Client: This site on an archaeal universal stress protein mixes exposed oily side chains with many charged ones. How does a binder cover the greasy patches without stranding the charges around them? My starting point is a 90-residue minibinder.

The target is: MESRGVLMEPIFKKILVPIDGSDASLHAAKKAIHLAQNLDAKIIVMHVINKFEIRKYLEVSHEDEEKVKKELQEYGFRYLGHVKDLAKTSEVPVEMILAEGIPAEEIINSSKKEHIDLIVIGSSGGTGFRRRLLGSTTDRVIRWSEGVPVLVITY

The starting binder is: SEEEELQKQLEARLMRIYFLMEPVEEKEEEEEEESGGGGADADAEGEISEEEFDRRYMRLLQADRDGKATEESIKQADELIAVLEARLAQ

This is the structural model for those sequences.
Amino acid sequence: MESRGVLMEPIFKKILVPIDGSDASLHAAKKAIHLAQNLDAKIIVMHVINKFEIRKYLEVSHEDEEKVKKELQEYGFRYLGHVKDLAKTSEVPVEMILAEGIPAEEIINSSKKEHIDLIVIGSSGGTGFRRRLLGSTTDRVIRWSEGVPVLVITY
Amino acid sequence: SEEEELQKQLEARLMRIYFLMEPVEEKEEEEEEESGGGGADADAEGEISEEEFDRRYMRLLQADRDGKATEESIKQADELIAVLEARLAQ
């Protein structure tokens, strides 16, 4: 079936789900778990600690960098653990990634490294104030994704 | 070291680019009193499309990730900053 890859359009088997701790991202993760369950797929839930936002905060707050990073890692693991528990309850295989960097770049790099065939992401992050505005991370993921479908979940 | 200094310089510029690149929708472009007058990216100094801008920015982000900052990386980052600042000045 040499031409089958084109005509046998993708069965989504590995779904990347970025989260940032917001209700909107959790909503998107729940939809991704439901989708994965129906498709017999696995999910990789991912949180990115934004290194530029941290650096900006530290420049004005004068708080200890190691303390701030440790707290953000602890929050990140909590966000990831919550989604992991939801996935396990639904009997969906799940892996977690905690990264530090620029969220859109880390999401795209992880999608390539993990051979992701679908990205499921919320339309906005922590501020969801307008239904039709894309958060900057989501906008960049859509624009920077090369051949990987992106499913945007509105909240 | 000189390599470490280049990495610091590149990261600082990438950070500046990141914060200057706020999406138009999030900034409410029409709410900025002068932004409507110079919004076209094609008339900015350096004349690059949004797609070419993204490609250059992505290459610099990769160089930063790989620890391969060079003086050329710094120059290219400064060019992107100049494009963004020219748009804001219009």
């Amino acid at each position: 079936m040499e031409s089958r890859g084109v005509l046998m359009e993708p069965i989504f088997k590995k779904i990347l789900v970025p989260i940032d701790g917001s209700d909107a991202s959790l909503h998107a993760a729940k939809k991704a778990i439901h989708l994965a369950q129906n498709l017999d797929a696995k999910i990789i839930v991912m949180h990115v600690i934004n290194k530029f936002e941290i650096r900006k905060y530290l420049e004005v707050s004068h708080e200890d960098e190691e303390k701030v990073k440790k707290e953000l890692q602890e929050y990140g693991f909590r966000y990831l653990g919550h989604v992991k528990d939801l996935a396990k309850t639904s009997e969906v295989p799940v892996e977690m990634i905690l990264a530090e960097g620029i969220p859109a770049e880390e999401i795209i790099n992880s999608s390539k490294k993990e051979h992701i065939d679908l990205i499921v992401i919320g339309s906005s992050g922590g501020t969801g104030f307008r239904r039709r505005l894309l958060g900057s991370t989501t906008d960049r993921v859509i624009r920077w994704s090369e051949g990987v479908p992106v499913l945007v979940i509105t909240y | 070291s000189e390599e470490e200094e280049l990495q610091k310089q590149l990261e600082a510029r990438l950070m500046r680019i990141y914060f200057l690149m706020e999406p138009v929708e999030e900034k409410e472009e029409e709410e900025e009193e002068e932004s409507g007058g110079g919004g076209a990216d094609a008339d900015a100094e350096g004349e690059i499309s949004e797609e070419e801008f993204d490609r250059r920015y992505m290459r610099l982000l990769q160089a930063d990730r790989d620890g391969k900052a060079t003086e050329e990386s710094i120059k290219q980052a400064d060019e992107l900053i100049a494009v963004l600042e020219a748009r804001l000045a219009q």

Consultant: All structures and binding effects here are predicted from modelled interfaces, not measured. The binder's first helix gathers Leu14, Met15, Tyr18 and Phe19 around the target's Phe52. Its second helix sets Tyr57, Met58 and Leu61 against the target's Trp144. Salt bridges flank both patches.

Client: Assume Glu22Asn is introduced. Is binding predicted to drop?

Consultant: Yes, it is predicted to drop. In the starting design, this loop glutamate has no stable partner. Asparagine hydrogen-bonds to the target's Ser136 and Arg140, while the binder's Arg65 loses its packing against target Asn109. These contacts don't clearly explain the decline, but they show that new hydrogen bonds need not improve a design. The starting design remains the current lead.

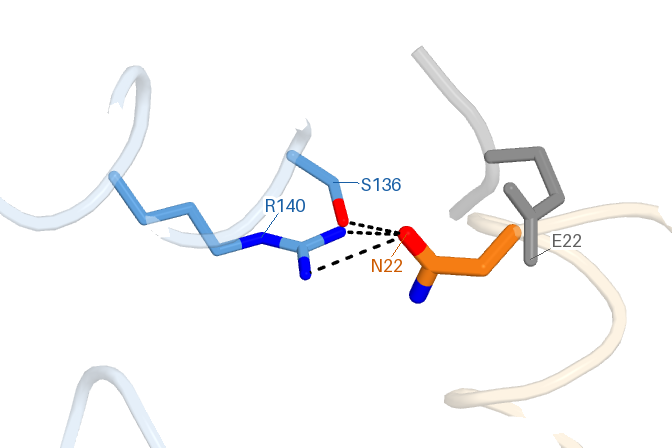
Glu22Asn beside target Ser136 and Arg140, with the old side chain in gray, the new one in orange and target residues in blue. Dashes in these pictures mark polar contacts in a single prediction; the text goes by what most predictions agree on, which may be fewer bonds.

Client: Suppose Tyr18Gln is present. Does that make a poorer binder?

Consultant: Yes, a far poorer one in the prediction. From the first helix, Tyr18 hydrogen-bonds to the target's Asn50 and rests against its Phe52 and Ile102. The variant cannot be placed reliably on the target, so its contacts are unknown. Glutamine can hydrogen-bond but has no ring, which suggests that a polar tip alone is insufficient here. The tyrosine stays.

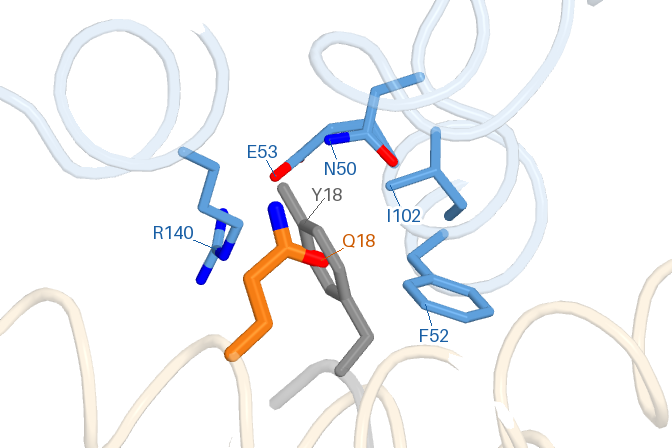
Tyr18Gln with target Asn50, Phe52, Glu53, Ile102 and Arg140.

Client: Is the Met58Leu variant predicted to be the better binder?

Consultant: No, it is predicted to be much worse. Met58, on the second helix, lies against the target's Trp144, and with leucine no dependable bound arrangement emerges. Both residues are hydrophobic, so shape may be the issue: branched leucine may fit poorly where a longer, flexible chain can settle. The edit is dropped.

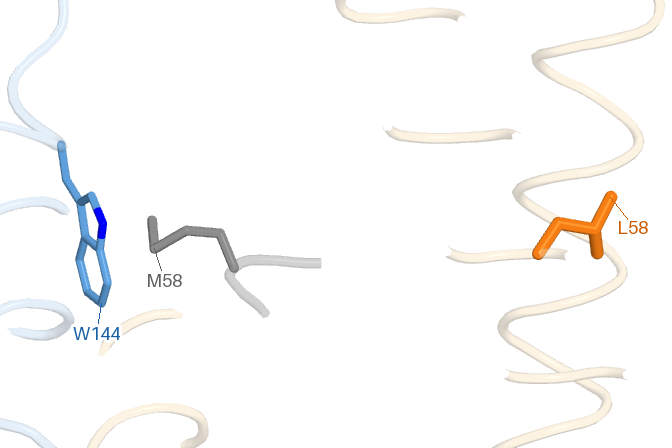
Met58Leu beside target Trp144, with the variant laid onto the earlier design's pose.

Client: Assume Met21Glu and Met58Arg go in together. Is binding expected to fall?

Consultant: No, it is expected to rise. On the first helix, Met21 only grazes the target's Arg140, whereas glutamate forms a salt bridge with it. Arg58 keeps methionine's packing against target Trp144, hydrogen-bonds to that residue's backbone and pairs with target Glu146, though it also approaches the positive charge of target Lys112. Elsewhere, the binder's Asp54 gains a hydrogen bond to Trp144, and its Arg65 stops packing against target Asn109.

Better charge matching probably helps, but neither edit can take the credit alone. Both are carried forward in the current lead.

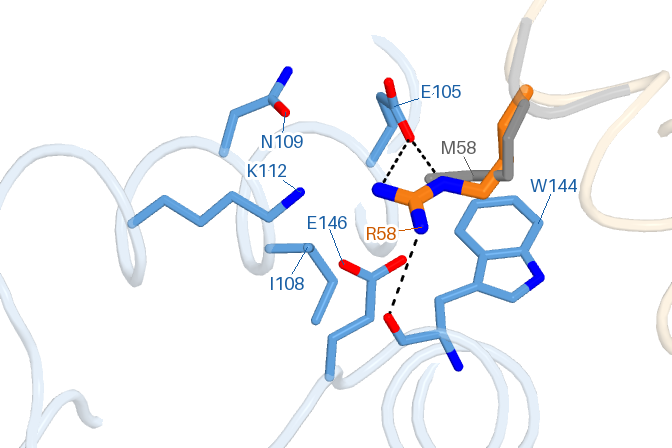
Met58Arg among target Glu105, Ile108, Asn109, Lys112, Trp144 and Glu146.

Client: Suppose Glu50Gln is added. Does the binder become poorer?

Consultant: No, it is predicted to become better. Glu50, on the second helix, both lies against the target's Arg143 and forms a salt bridge with it. Glutamine keeps only the packing, so the contacts don't account for the gain. One possibility is that, with the binder's Asp54 already paired to Arg143, another acid costs more to pull out of water than it returns. Glu50Gln joins the current lead.

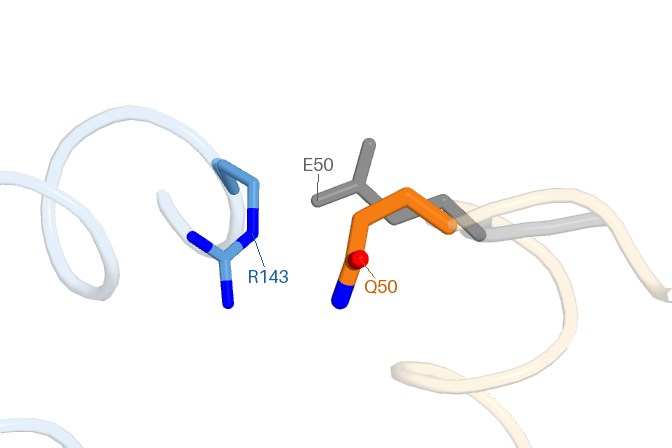
Glu50Gln next to target Arg143.

Client: Is a variant with Tyr18Phe and Leu61Gln predicted to bind better?

Consultant: No, it is predicted to bind far worse. Phenylalanine preserves the ring's packing against target Phe52, Ile102 and Arg140, along with a backbone hydrogen bond to Arg140. Without the hydroxyl, however, the bond to target Asn50 disappears. On the second helix, Gln61 still meets target Glu105 and Trp144 but loses leucine's contact with Ile102.

The missing hydroxyl, a polar amide in an oily spot, or both could be responsible. Neither edit is kept.

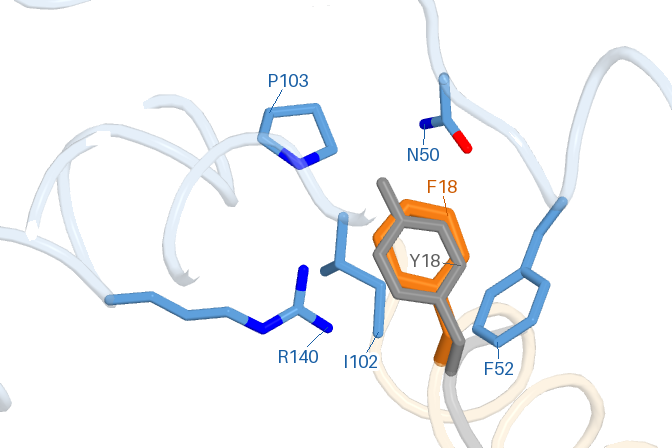
Tyr18Phe with target Asn50, Phe52, Ile102, Pro103 and Arg140.

Client: If Arg59Ala is introduced, is binding predicted to drop?

Consultant: No, it is predicted to stay level. Position 59 adjoins Arg58 on the binder's second helix, yet neither arginine nor alanine there holds a contact with the target. Consecutive helical residues point in different directions, which probably explains the tolerance. The current lead is unchanged.

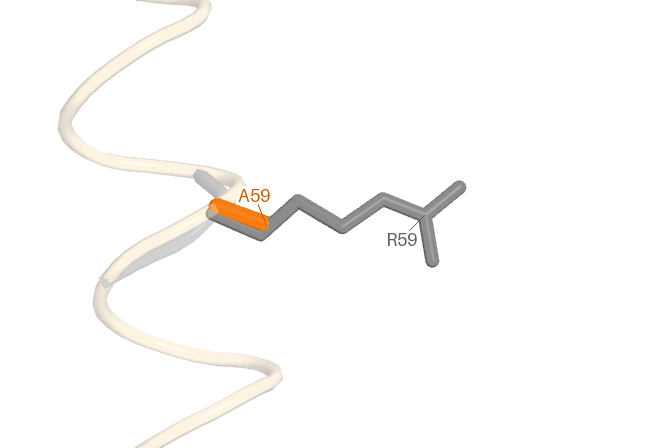
Arg59Ala, with no target residue close enough to draw.

Client: Suppose Glu26Asp and Glu29Asn are both present. Is this a poorer binder?

Consultant: No, it is modelled as about as good as before. Both glutamates sit in a binder loop without lasting target contacts. Asp26 finds no partner either, and Asn29 merely brushes the target's Phe129, apparently too lightly to matter. The pair is not adopted.

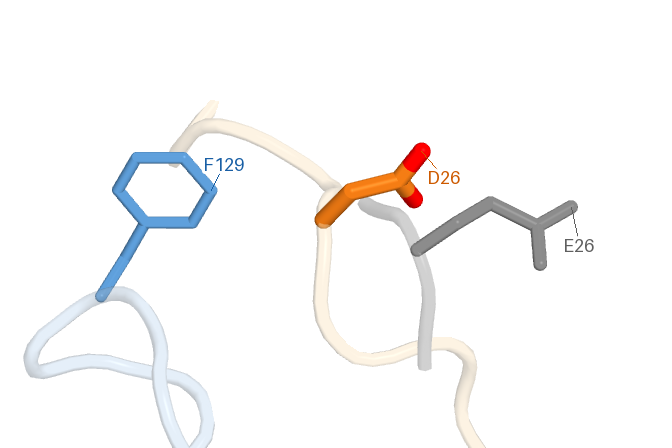
Glu26Asp and target Phe129, with the old binder laid onto the new pose.

Client: Is Glu29Asn alone predicted to give the better binder?

Consultant: No, the prediction is comparable. Neither the acid nor the amide engages the target consistently, so the charge at this loop position seems to matter little. Glu29 stays.

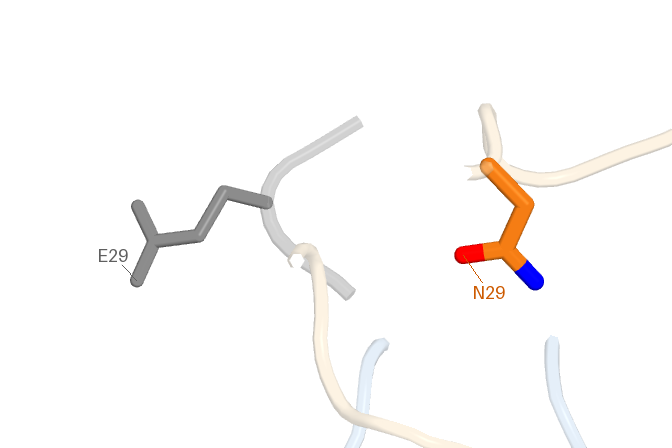
Glu29Asn, with the old binder laid onto the new pose and no target residue near enough to draw.

Client: Assume Arg58Ala is introduced. Is binding expected to weaken?

Consultant: Yes, it is expected to weaken. Alanine gives up arginine's packing against target Trp144, the hydrogen bond to its backbone and the salt bridge with target Glu146. The binder's Asp54 also loses its hydrogen bond to Trp144.

Any relief from repulsion by target Lys112 seems too small to compensate. This supports keeping Arg58, although a comparison with alanine cannot tell us how much arginine gains over methionine.

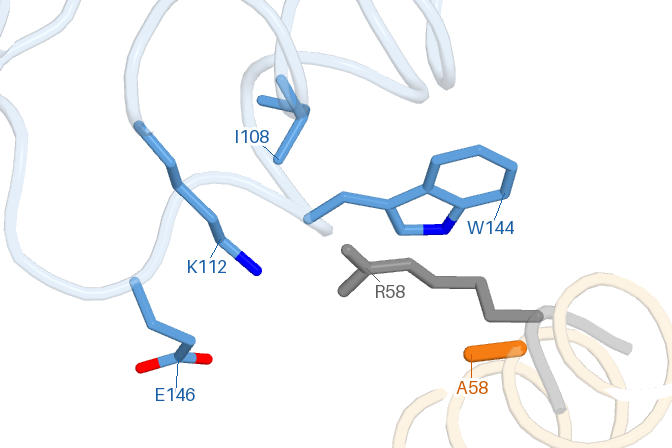
Arg58Ala with target Ile108, Lys112, Trp144 and Glu146.

Client: Suppose Glu26Asp is present by itself. Does binding suffer?

Consultant: No, predicted binding is much the same. The edit shortens the loop side chain while preserving its charge, and neither version has a persistent contact with the target. The current lead keeps Glu26.

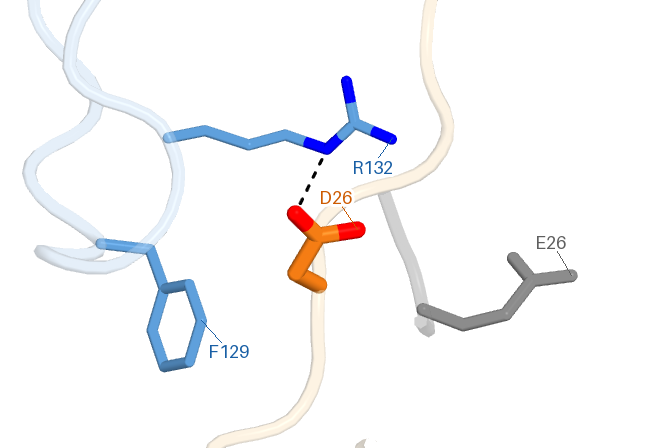
Glu26Asp with target Phe129 and Arg132, the old binder overlaid on the new pose.

Client: Is the variant carrying Glu25Ile and Glu31Leu predicted to be better?

Consultant: No, it is predicted to be comparable. Both positions are in the binder's loop. Glu25 skims target Phe129, while Ile25 skims target Asp139 and Arg143, and position 31 has no settled contact either way. The binder's Glu22, which in the current lead hydrogen-bonds to target Ser136, loses that bond. Added hydrophobic groups presumably offer little unless they become buried. Neither edit is retained.

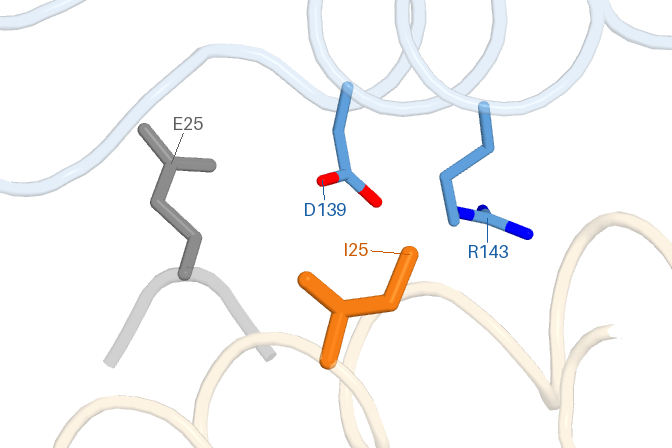
Glu25Ile with target Asp139 and Arg143, the old binder overlaid on the new pose.

Client: Assume Asp43Ala goes in. Is binding predicted to decline?

Consultant: No, it is predicted to hold steady. This loop position forms no regular contact with the target as aspartate or as alanine, so there seems to be little to gain or lose. The current lead stands.

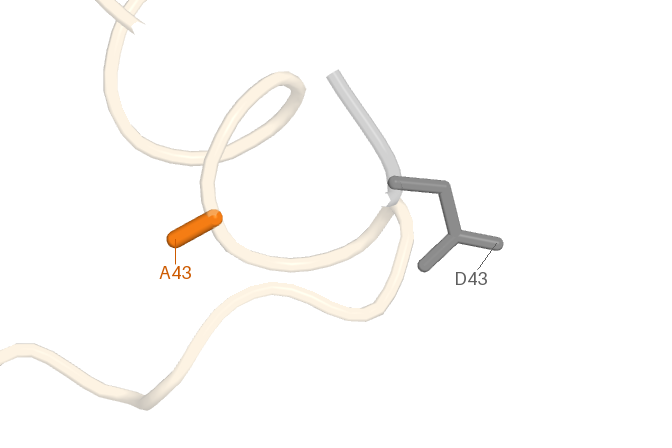
Asp43Ala, with the old binder laid onto the new pose and no target residue within drawing range.

Client: Suppose Asp54Ile is present. Does that make a poorer binder?

Consultant: Yes, a poorer one by prediction. Asp54, on the second helix, forms a salt bridge with target Arg143, and both hydrogen-bonds to and rests against target Trp144. Isoleucine touches both residues but supplies neither polar interaction.

The effects spread through the binder. Its Glu22 loses the bond to target Ser136, its Gln50 leaves Arg143, and its Arg58 loses the bond to Trp144's backbone. In exchange, its Tyr18 gains a hydrogen bond to target Arg140, and its Pro23 settles against target Ser136 and Asp139. Those gains apparently cannot replace the polar network, and Asp54 stays.

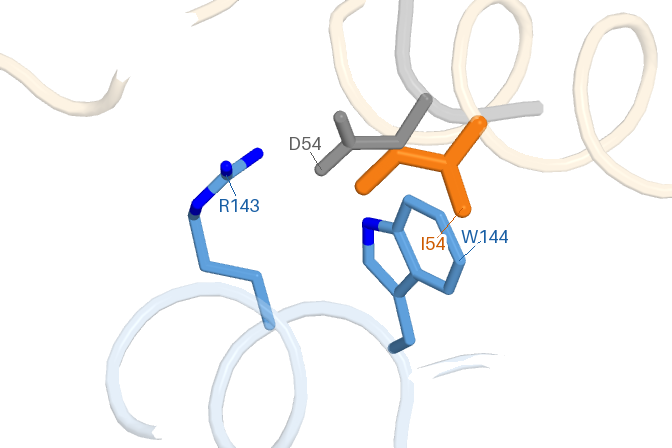
Asp54Ile beside target Arg143 and Trp144.

Client: Is the Asp54Gln variant predicted to be the better binder?

Consultant: No, it is predicted to be worse than the current lead. Glutamine retains the hydrogen bond and packing with target Trp144 but loses the salt bridge to Arg143, and the binder's Leu61 loses contact with target Glu105. Since isoleucine forfeits the same salt bridge, aspartate's charge probably matters, and perhaps its compact size too. The edit is not kept.

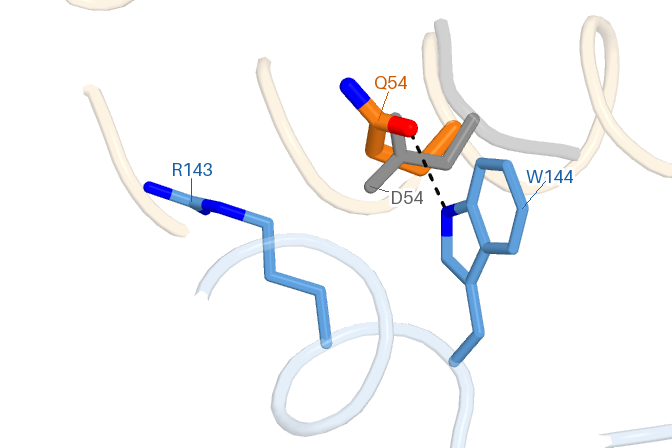
Asp54Gln beside target Arg143 and Trp144.

Client: Which design comes out best overall?

Consultant: The one carrying Met21Glu, Glu50Gln and Met58Arg. It is predicted to bind better than the starting design, and its interface is modelled with confidence.

Its sequence is: SEEEELQKQLEARLMRIYFLEEPVEEKEEEEEEESGGGGADADAEGEISQEEFDRRYRRLLQADRDGKATEESIKQADELIAVLEARLAQ

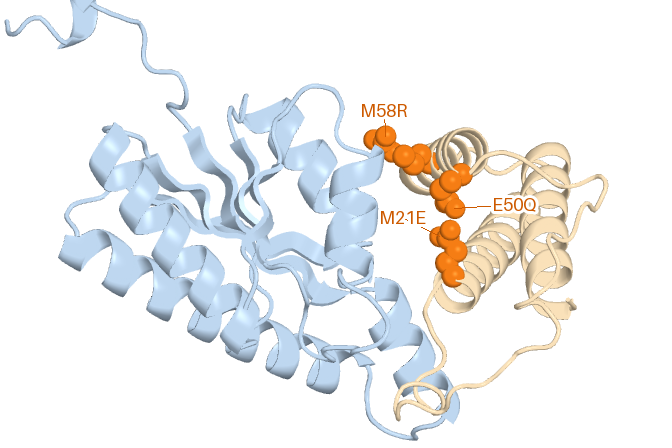
The whole final complex, with the target in pale blue, the binder in pale orange and the side chains changed by Met21Glu, Glu50Gln and Met58Arg as orange spheres.

Client: So what does this target want from a binder?

Consultant: The predictions favor hydrophobic cover edged with well-placed polar groups. On the first helix, that means tyrosine at 18, whose ring meets target Phe52 and Ile102 while its hydroxyl reaches Asn50. The binder's Leu14, Met15 and Phe19 complete that patch, though no variant tests them. An acid at 21 complements target Arg140, but its benefit is never isolated.

On the second helix, Tyr57 and Leu61 cover target Trp144. Beside them, the predictions favor a short acid at 54 for target Arg143, neutral glutamine at 50, and arginine at 58, long enough to lie along Trp144 and reach target Glu146.

They argue against glutamine at 18, asparagine at 22, leucine or alanine at 58, isoleucine or glutamine at 54, and combining Tyr18Phe with Leu61Gln. The edits at binder positions 25, 26, 29, 31, 43 and 59 change little, so predicted binding appears to rest mainly on the helical faces that meet the target's aromatic patches and neighboring charges.